# Shaping a minibinder for a MOSC domain protein

The target is a MOSC domain-containing protein from unclassified Candidatus Heimdallarchaeota, possibly just one domain of it: MQGEIVRISIKNHNKYKETGFVGLPKIEVSEAEINFSGVADDYNHYRATRKNNSPDRAVLLMTTDMLKQLQSEGWPLKLGDLGENLSVKDIPYEFFEVGKKFNVGEVKLEITEKCNPCNNLSALQYVGDEKVMEFIKILKNRRGWYAKVLKEGLVKKNDRITHFE

The starting minibinder has 67 residues: QIIEKPPVTIAVNDDDDWLELHEALKAALGPDIVVKDVQHVEGDLYRATYKLNGKFYRVLVRIIKKQ

Predicted starting complex, target first:
Amino acid sequence: MQGEIVRISIKNHNKYKETGFVGLPKIEVSEAEINFSGVADDYNHYRATRKNNSPDRAVLLMTTDMLKQLQSEGWPLKLGDLGENLSVKDIPYEFFEVGKKFNVGEVKLEITEKCNPCNNLSALQYVGDEKVMEFIKILKNRRGWYAKVLKEGLVKKNDRITHFE
Amino acid sequence: QIIEKPPVTIAVNDDDDWLELHEALKAALGPDIVVKDVQHVEGDLYRATYKLNGKFYRVLVRIIKKQ
Repeated sequence: MQGEIVRISIKNHNKYKETGFVGLPKIEVSEAEINFSGVADDYNHYRATRKNNSPDRAVLLMTTDMLKQLQSEGWPLKLGDLGENLSVKDIPYEFFEVGKKFNVGEVKLEITEKCNPCNNLSALQYVGDEKVMEFIKILKNRRGWYAKVLKEGLVKKNDRITHFE
Repeated sequence: QIIEKPPVTIAVNDDDDWLELHEALKAALGPDIVVKDVQHVEGDLYRATYKLNGKFYRVLVRIIKKQ
């Protein structure tokens, strides 16, 4: 199973105070260093405040097919809106599961768990406090995948992502 | 300004299930709260920030597993 990295996203360094800083929205970069500790220059609020920046949650992945499905259900999502570091094309969302391993550019990743939706999504302008509980309900089991890093390195936009175990 | 509240204990099956966590917090703190953030402090102790009637509150929450 092989796909393509169509967007790489990290924290927006240039944002000043936003109401309730939760690391969204993220900015696109053409490449990123992926360390055992996480994506260089990134911030994930759940990791930082709930999981002590656990290396088991170093990288967050989302698929374009699930994003398109959510868009067809009326949510004006853009790539990166769910805080994913890697937006993946041509691999079905349902192909991912805990324990599967992937080559991505120079990097090797292992899927560790599903990402659970949480209140941080209220930071999305089209969600807010009023819609966040509804959005959390529809995102159950559809919010992306965390991975740990087996081999550090560089990932670039348009790199192949390939399942190998 | 943030108003400090006495600690509470809540029980959930999965503290990473926001819907369950949110309902348990409402049961302990009131049905009209808007939970803004929940951060881990240590062990089973968390810190929640919530809004109620235009005011912001902070509370220590011990989260235990349901039996």

The site includes the target's helical residues H45, Y46, T49, R50, N119, D129, M133, I136 and K137, and its loop residues K51, N116, P117, C118 and K140. The binder meets it with a loop, its first helix, and its second and third strands.

All structures and outcomes here are model predictions, untested by experiment. Each trial makes two binder mutations in the working design, and they carry forward only if the variant improves on it. Residues belong to the binder unless marked as the target's.

## The helix and the second strand

Problem: Loop residue D15 holds target R50 by a salt bridge and a backbone hydrogen bond. Helix residue W18 rests against target C118, N119, M133 and I136. Is D15Y+W18N favourable?

Solution: No, it is predicted to be unfavourable. Y15 keeps only the backbone bond. N18 hydrogen-bonds to target R50 and the P117 backbone and still touches C118, but these polar links probably cannot replace the lost ring and charge.

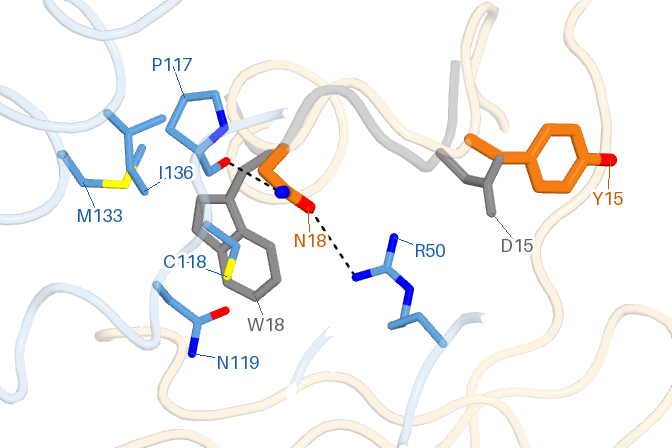
D15Y+W18N near target R50, P117 and C118, with old side chains gray, new ones orange and target residues blue. Each close-up shows one of several predicted models, with close polar atoms joined by dashes; a bond that most other predictions lack is treated as absent in the text.

Problem: Helix residue H22 touches target M133, and strand residue Q39 touches target T49. Does H22N+Q39R bind worse than the working design?

Solution: No, it is predicted to bind better, and becomes the working design. Both contacts survive, and N22's amide adds a hydrogen bond to target N119. V38 gains a backbone bond to target R50 and binder K51 a salt bridge to target D129, though D15 loses its salt bridge. The new links may explain the gain.

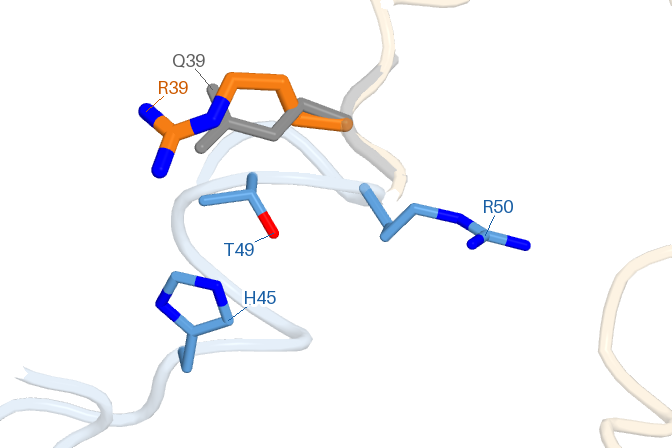
Q39R beside target H45, T49 and R50.

Problem: On the strand, D37 hydrogen-bonds to target H45 and R39 lies against target T49. What should D37S+R39S do?

Solution: It is expected to diminish binding. Both serines only graze the target, so they are probably too short to bridge the gap.

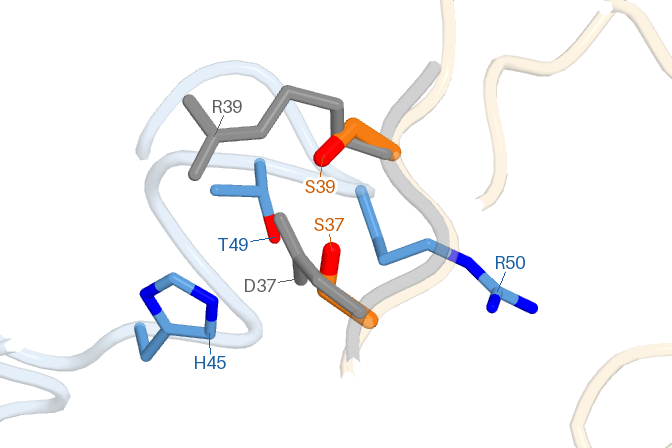
D37S+R39S near target H45, T49 and R50.

Problem: Helix residue L19 contacts target I136 and K137, while D37 bonds to target H45. What would you expect from L19V+D37L?

Solution: Expect much weaker binding. V19 touches target M133 and K137 but misses I136. L37 leans on target T49, and its hydrocarbon side chain cannot hydrogen-bond to H45. N22 also loses its bond to target N119, suggesting a wider shift in the fit.

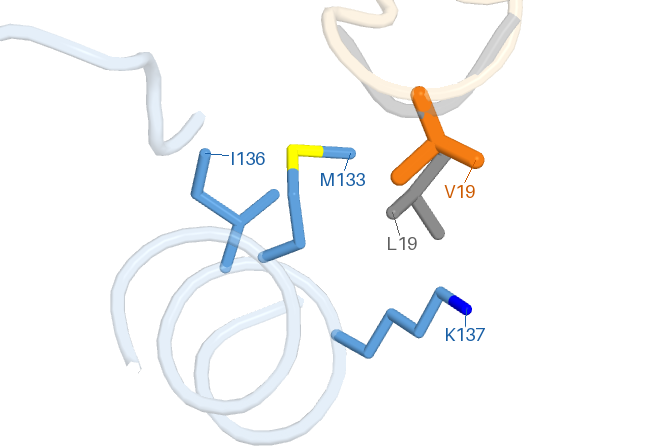
L19V beside target M133, I136 and K137.

## The acidic loop and the strand edge

Problem: D16 forms salt bridges with target R50 and K51, touches and hydrogen-bonds to target Y46, and makes a backbone bond with target N116. D17 just brushes target K140. Does D16Q+D17N raise predicted binding?

Solution: It doesn't; it lowers it sharply. Q16 retains only the interactions with target Y46, and N17 has no lasting contact. Neutral amides cannot form salt bridges, which likely matters on this positively charged patch.

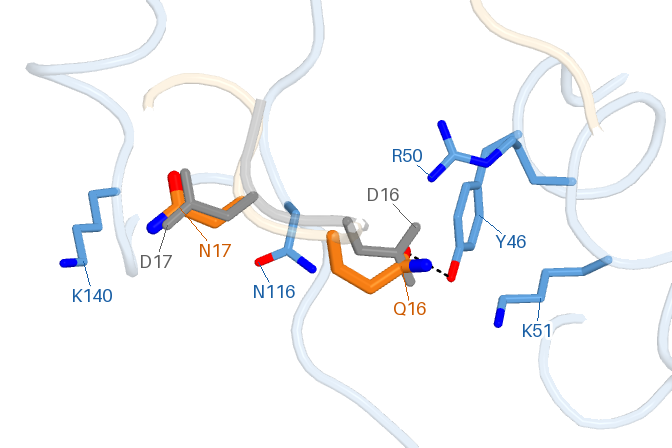
D16Q+D17N near target Y46, R50, K51 and K140.

Problem: D15 makes a backbone hydrogen bond to target R50, and the backbone of strand residue H40 bonds to that of target T49. Is D15M+H40K a favourable change?

Solution: It is predicted to be neutral, so it is dropped. Both bonds remain, and M15 also rests against target R50. Main-chain bonds need no particular side chain, which may explain the tolerance.

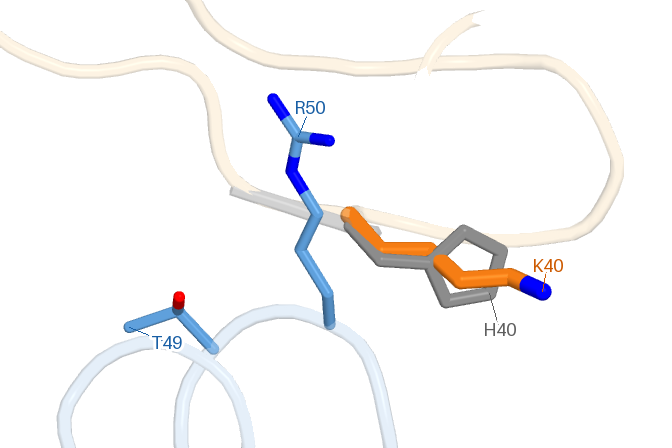
H40K beside target T49 and R50.

Problem: D37 bonds to target H45, and R39 touches target T49. Is the D37E+R39M variant a worse binder?

Solution: Yes, the prediction is worse. Yet E37 still bonds to target H45 and now presses against it, while M39 still meets target T49. The contacts don't explain this loss.

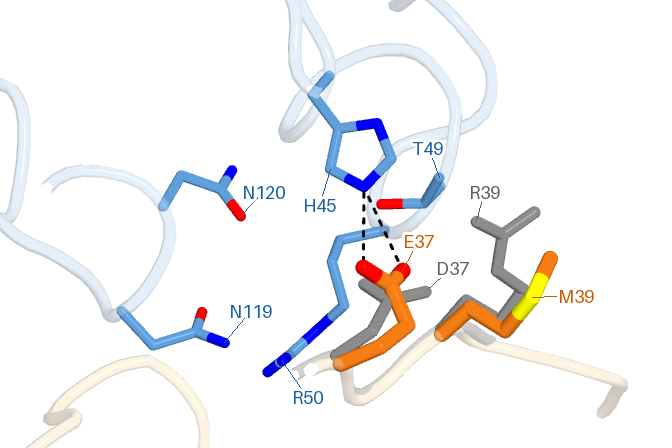
D37E+R39M near target H45, T49 and R50.

## The helix face

Problem: W18 currently touches target C118 and N119, and L19 touches target I136 and K137. What is the expected effect of W18F+L19F?

Solution: It is expected to enhance binding, and both mutations carry forward. F18 nestles among target Y46, R50, P117 and C118, while F19 lies against target M133 and K137. The smaller ring at 18 seems to fit a niche that tryptophan doesn't occupy, although either mutation could drive the gain.

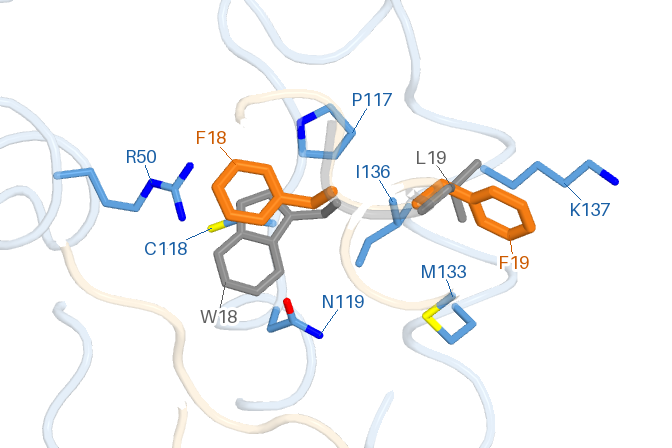
W18F+L19F near target R50, P117, C118, M133 and K137.

Problem: With F18 against target Y46, R50, P117 and C118, and F19 against target M133 and K137, what would F18Y+F19K do?

Solution: Expect far weaker binding. The model cannot place this variant reliably, so explanations are tentative. Tyrosine's hydroxyl may crowd the niche, and lysine would bring a positive charge close to target K137.

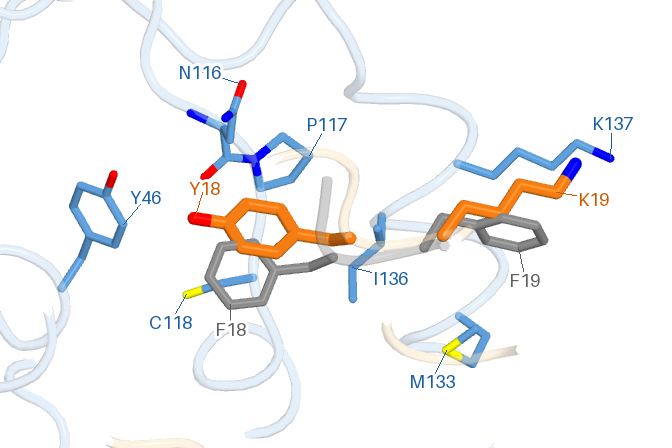
F18Y+F19K laid onto the working design's pose, near target Y46, P117, C118, M133 and K137.

Problem: D16 engages target Y46, R50, K51 and N116, close to F18's niche around target P117 and C118. Does D16L+F18V raise binding?

Solution: It doesn't; predicted binding falls steeply. L16 only skims target N116, and V18 touches target C118 and I136 instead of filling the niche. Losing both the salt bridges and the ring is the likely cause.

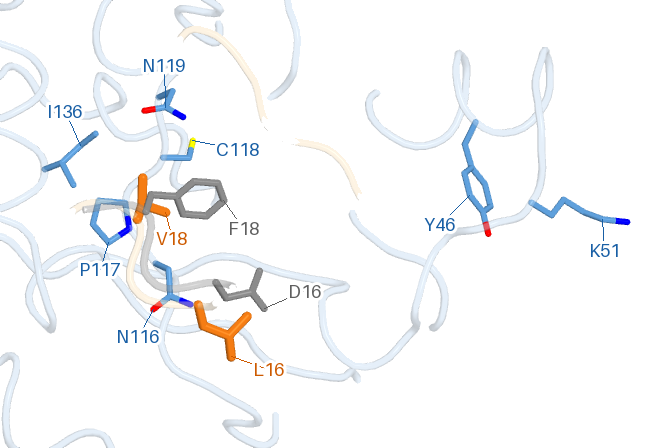
D16L+F18V near target Y46, K51, N116, C118 and I136.

Problem: D17 now forms a salt bridge with target K140. N22 bonds to target N119 and touches M133. Is D17H+N22V favourable?

Solution: No, it is predicted to be strongly unfavourable, and no dependable binding geometry emerges. Histidine lacks the negative charge and valine the hydrogen-bonding amide, so either loss could be responsible.

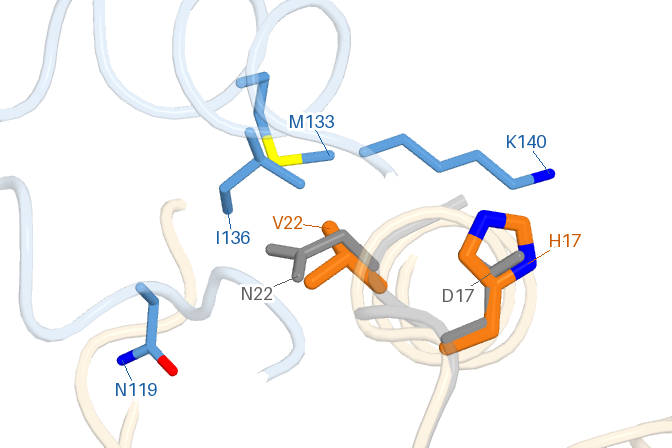
D17H+N22V near target N119, M133 and K140.

## Across the strands, helix and loop

Problem: Strand residue V35 touches target N119 and bonds to it through the backbone, while D37 bonds to target H45. Does V35A+D37K bind worse?

Solution: Yes, it is predicted to be far worse, with the binder's placement uncertain. Alanine offers less surface for contact, and lysine swaps a short hydrogen-bond acceptor for a long, positive donor. Both plausibly loosen the strand.

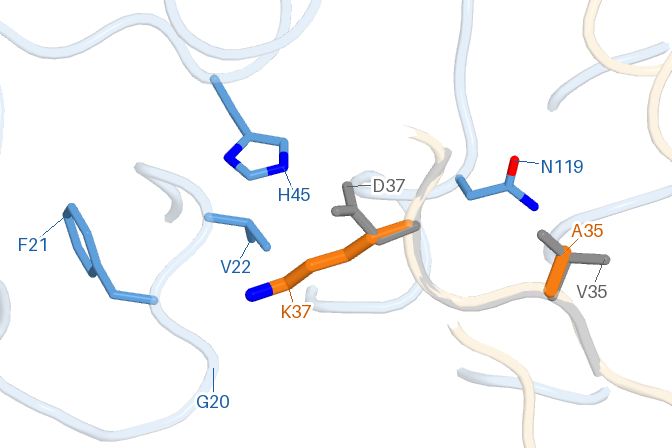
V35A+D37K laid onto the working design's pose, near target H45 and N119.

Problem: F18 sits among target Y46, R50, P117 and C118, and R39 touches target T49. What should F18L+R39K do?

Solution: It is expected to diminish binding greatly. K39 still reaches target T49, but L18 keeps only target P117 and C118. Leucine, though hydrophobic, may lack the flat ring's reach toward target Y46 and R50.

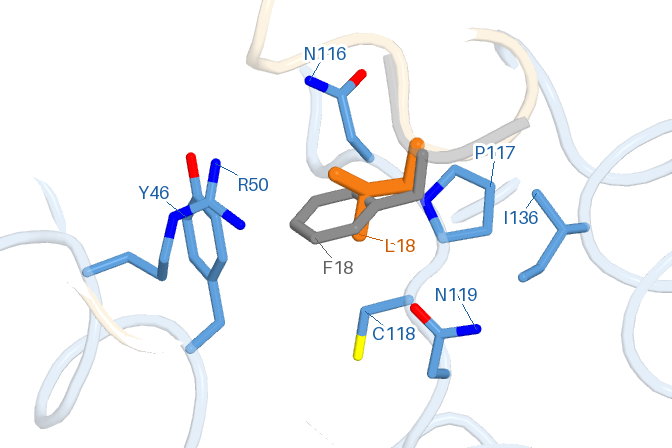
F18L near target Y46, R50, P117 and C118.

Problem: On the third strand, the binder's own Y46 lies against target R50, and its own K51 forms a salt bridge with target D129. What would you expect from Y46D+K51R?

Solution: Expect roughly unchanged binding, so the working design stays. D46 forms a salt bridge with target R50, and R51 preserves the one with target D129. Charge pairing may simply offset the lost aromatic contact.

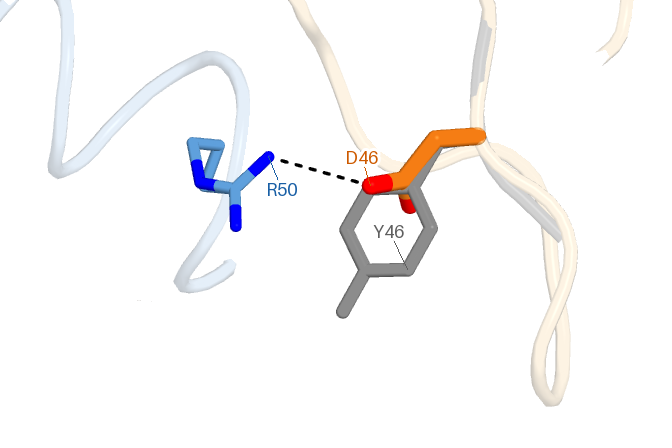
Binder mutation Y46D beside target R50.

Problem: F18 occupies the niche by target Y46, R50, P117 and C118, while N22 bonds to target N119 and touches M133. Does F18W+N22E raise binding?

Solution: It doesn't; the modelled binding drops a long way. W18 returns to its starting contacts with target C118, N119, M133 and I136. E22 still touches target M133 but loses the hydrogen bond. V38's backbone bond and binder K51's salt bridge also vanish, so the variant appears to undo both earlier gains.

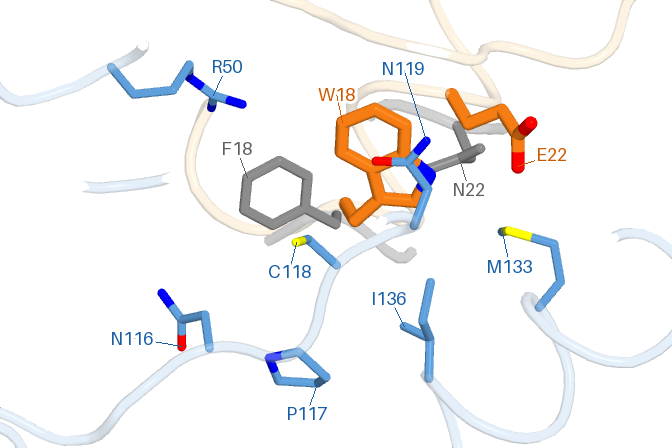
F18W+N22E near target C118, N119, M133 and I136.

Problem: Starting again from F18 by target Y46, R50, P117 and C118, and R39 by target T49, is F18I+R39Q favourable?

Solution: No, it is unfavourable in the prediction. Q39 keeps the contact with target T49, but I18 meets target C118, N119 and I136, and V38 loses its bond to target R50. Like valine and leucine, isoleucine misses target Y46 and R50, which may contribute.

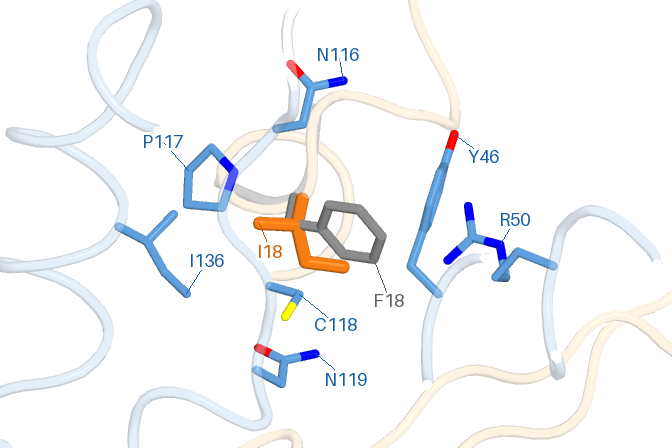
F18I near target Y46, R50, C118, N119 and I136.

Problem: D15 makes a backbone bond to target R50. H40 touches that arginine and pairs with the backbone of target T49. Is D15P+H40L a worse binder?

Solution: No, it is predicted to be better, and becomes the working design. Both backbone bonds persist, while L40 gives up the contact with target R50. Proline may stiffen the loop in a useful shape, but the contacts alone don't account for the gain.

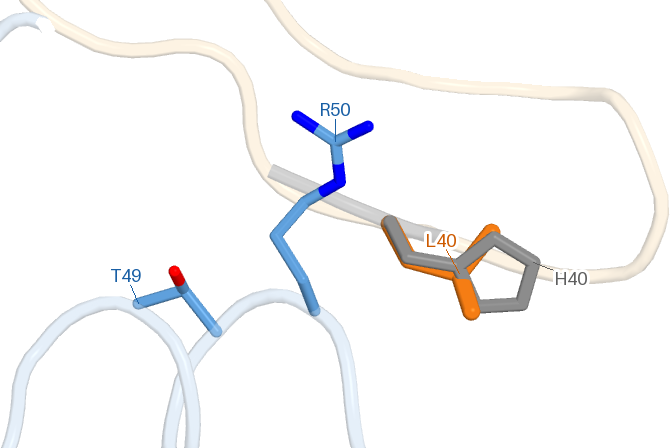
H40L beside target T49 and R50.

## What this target wants

The best design carries D15P+W18F+L19F+H22N+Q39R+H40L. It has a confidently modelled interface and is predicted to bind far better than the start.

Its sequence is: QIIEKPPVTIAVNDPDDFFELNEALKAALGPDIVVKDVRLVEGDLYRATYKLNGKFYRVLVRIIKKQ

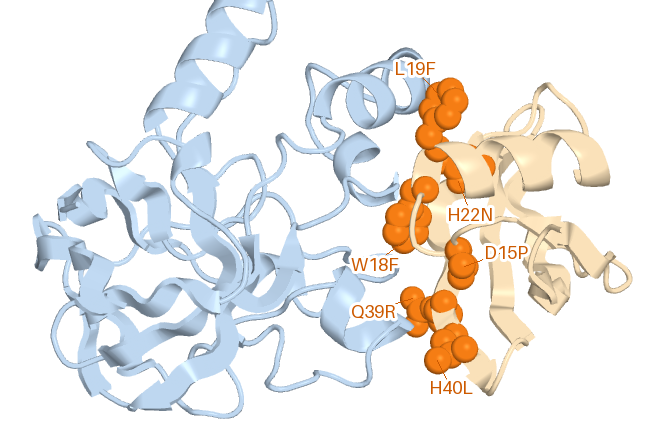
The final complex, with the target pale blue, the binder pale orange and side chains that differ from the start as orange spheres.

Because mutations come in pairs, each position's role is an inference. In the loop, the predictions favour aspartates: D16 facing target Y46, R50 and K51, and D17 facing target K140. On the helix, they favour phenylalanine at 18 against target Y46, R50 and C118, another at 19 against target M133 and K137, and the short amide of N22 beside target N119.

Along the second strand, they favour V35 against target N119, D37 bonding to target H45, and R39 against target T49. Positions 15 and 40 bond through the backbone and tolerate some variety, with proline and leucine the best pair tried. Binder K36 and K51 supply positive charges for target D129.

The predictions argue against neutralising the loop at 16 and 17, putting lysine at 19, or replacing F18, N22, D37 or R39, even with close chemical relatives.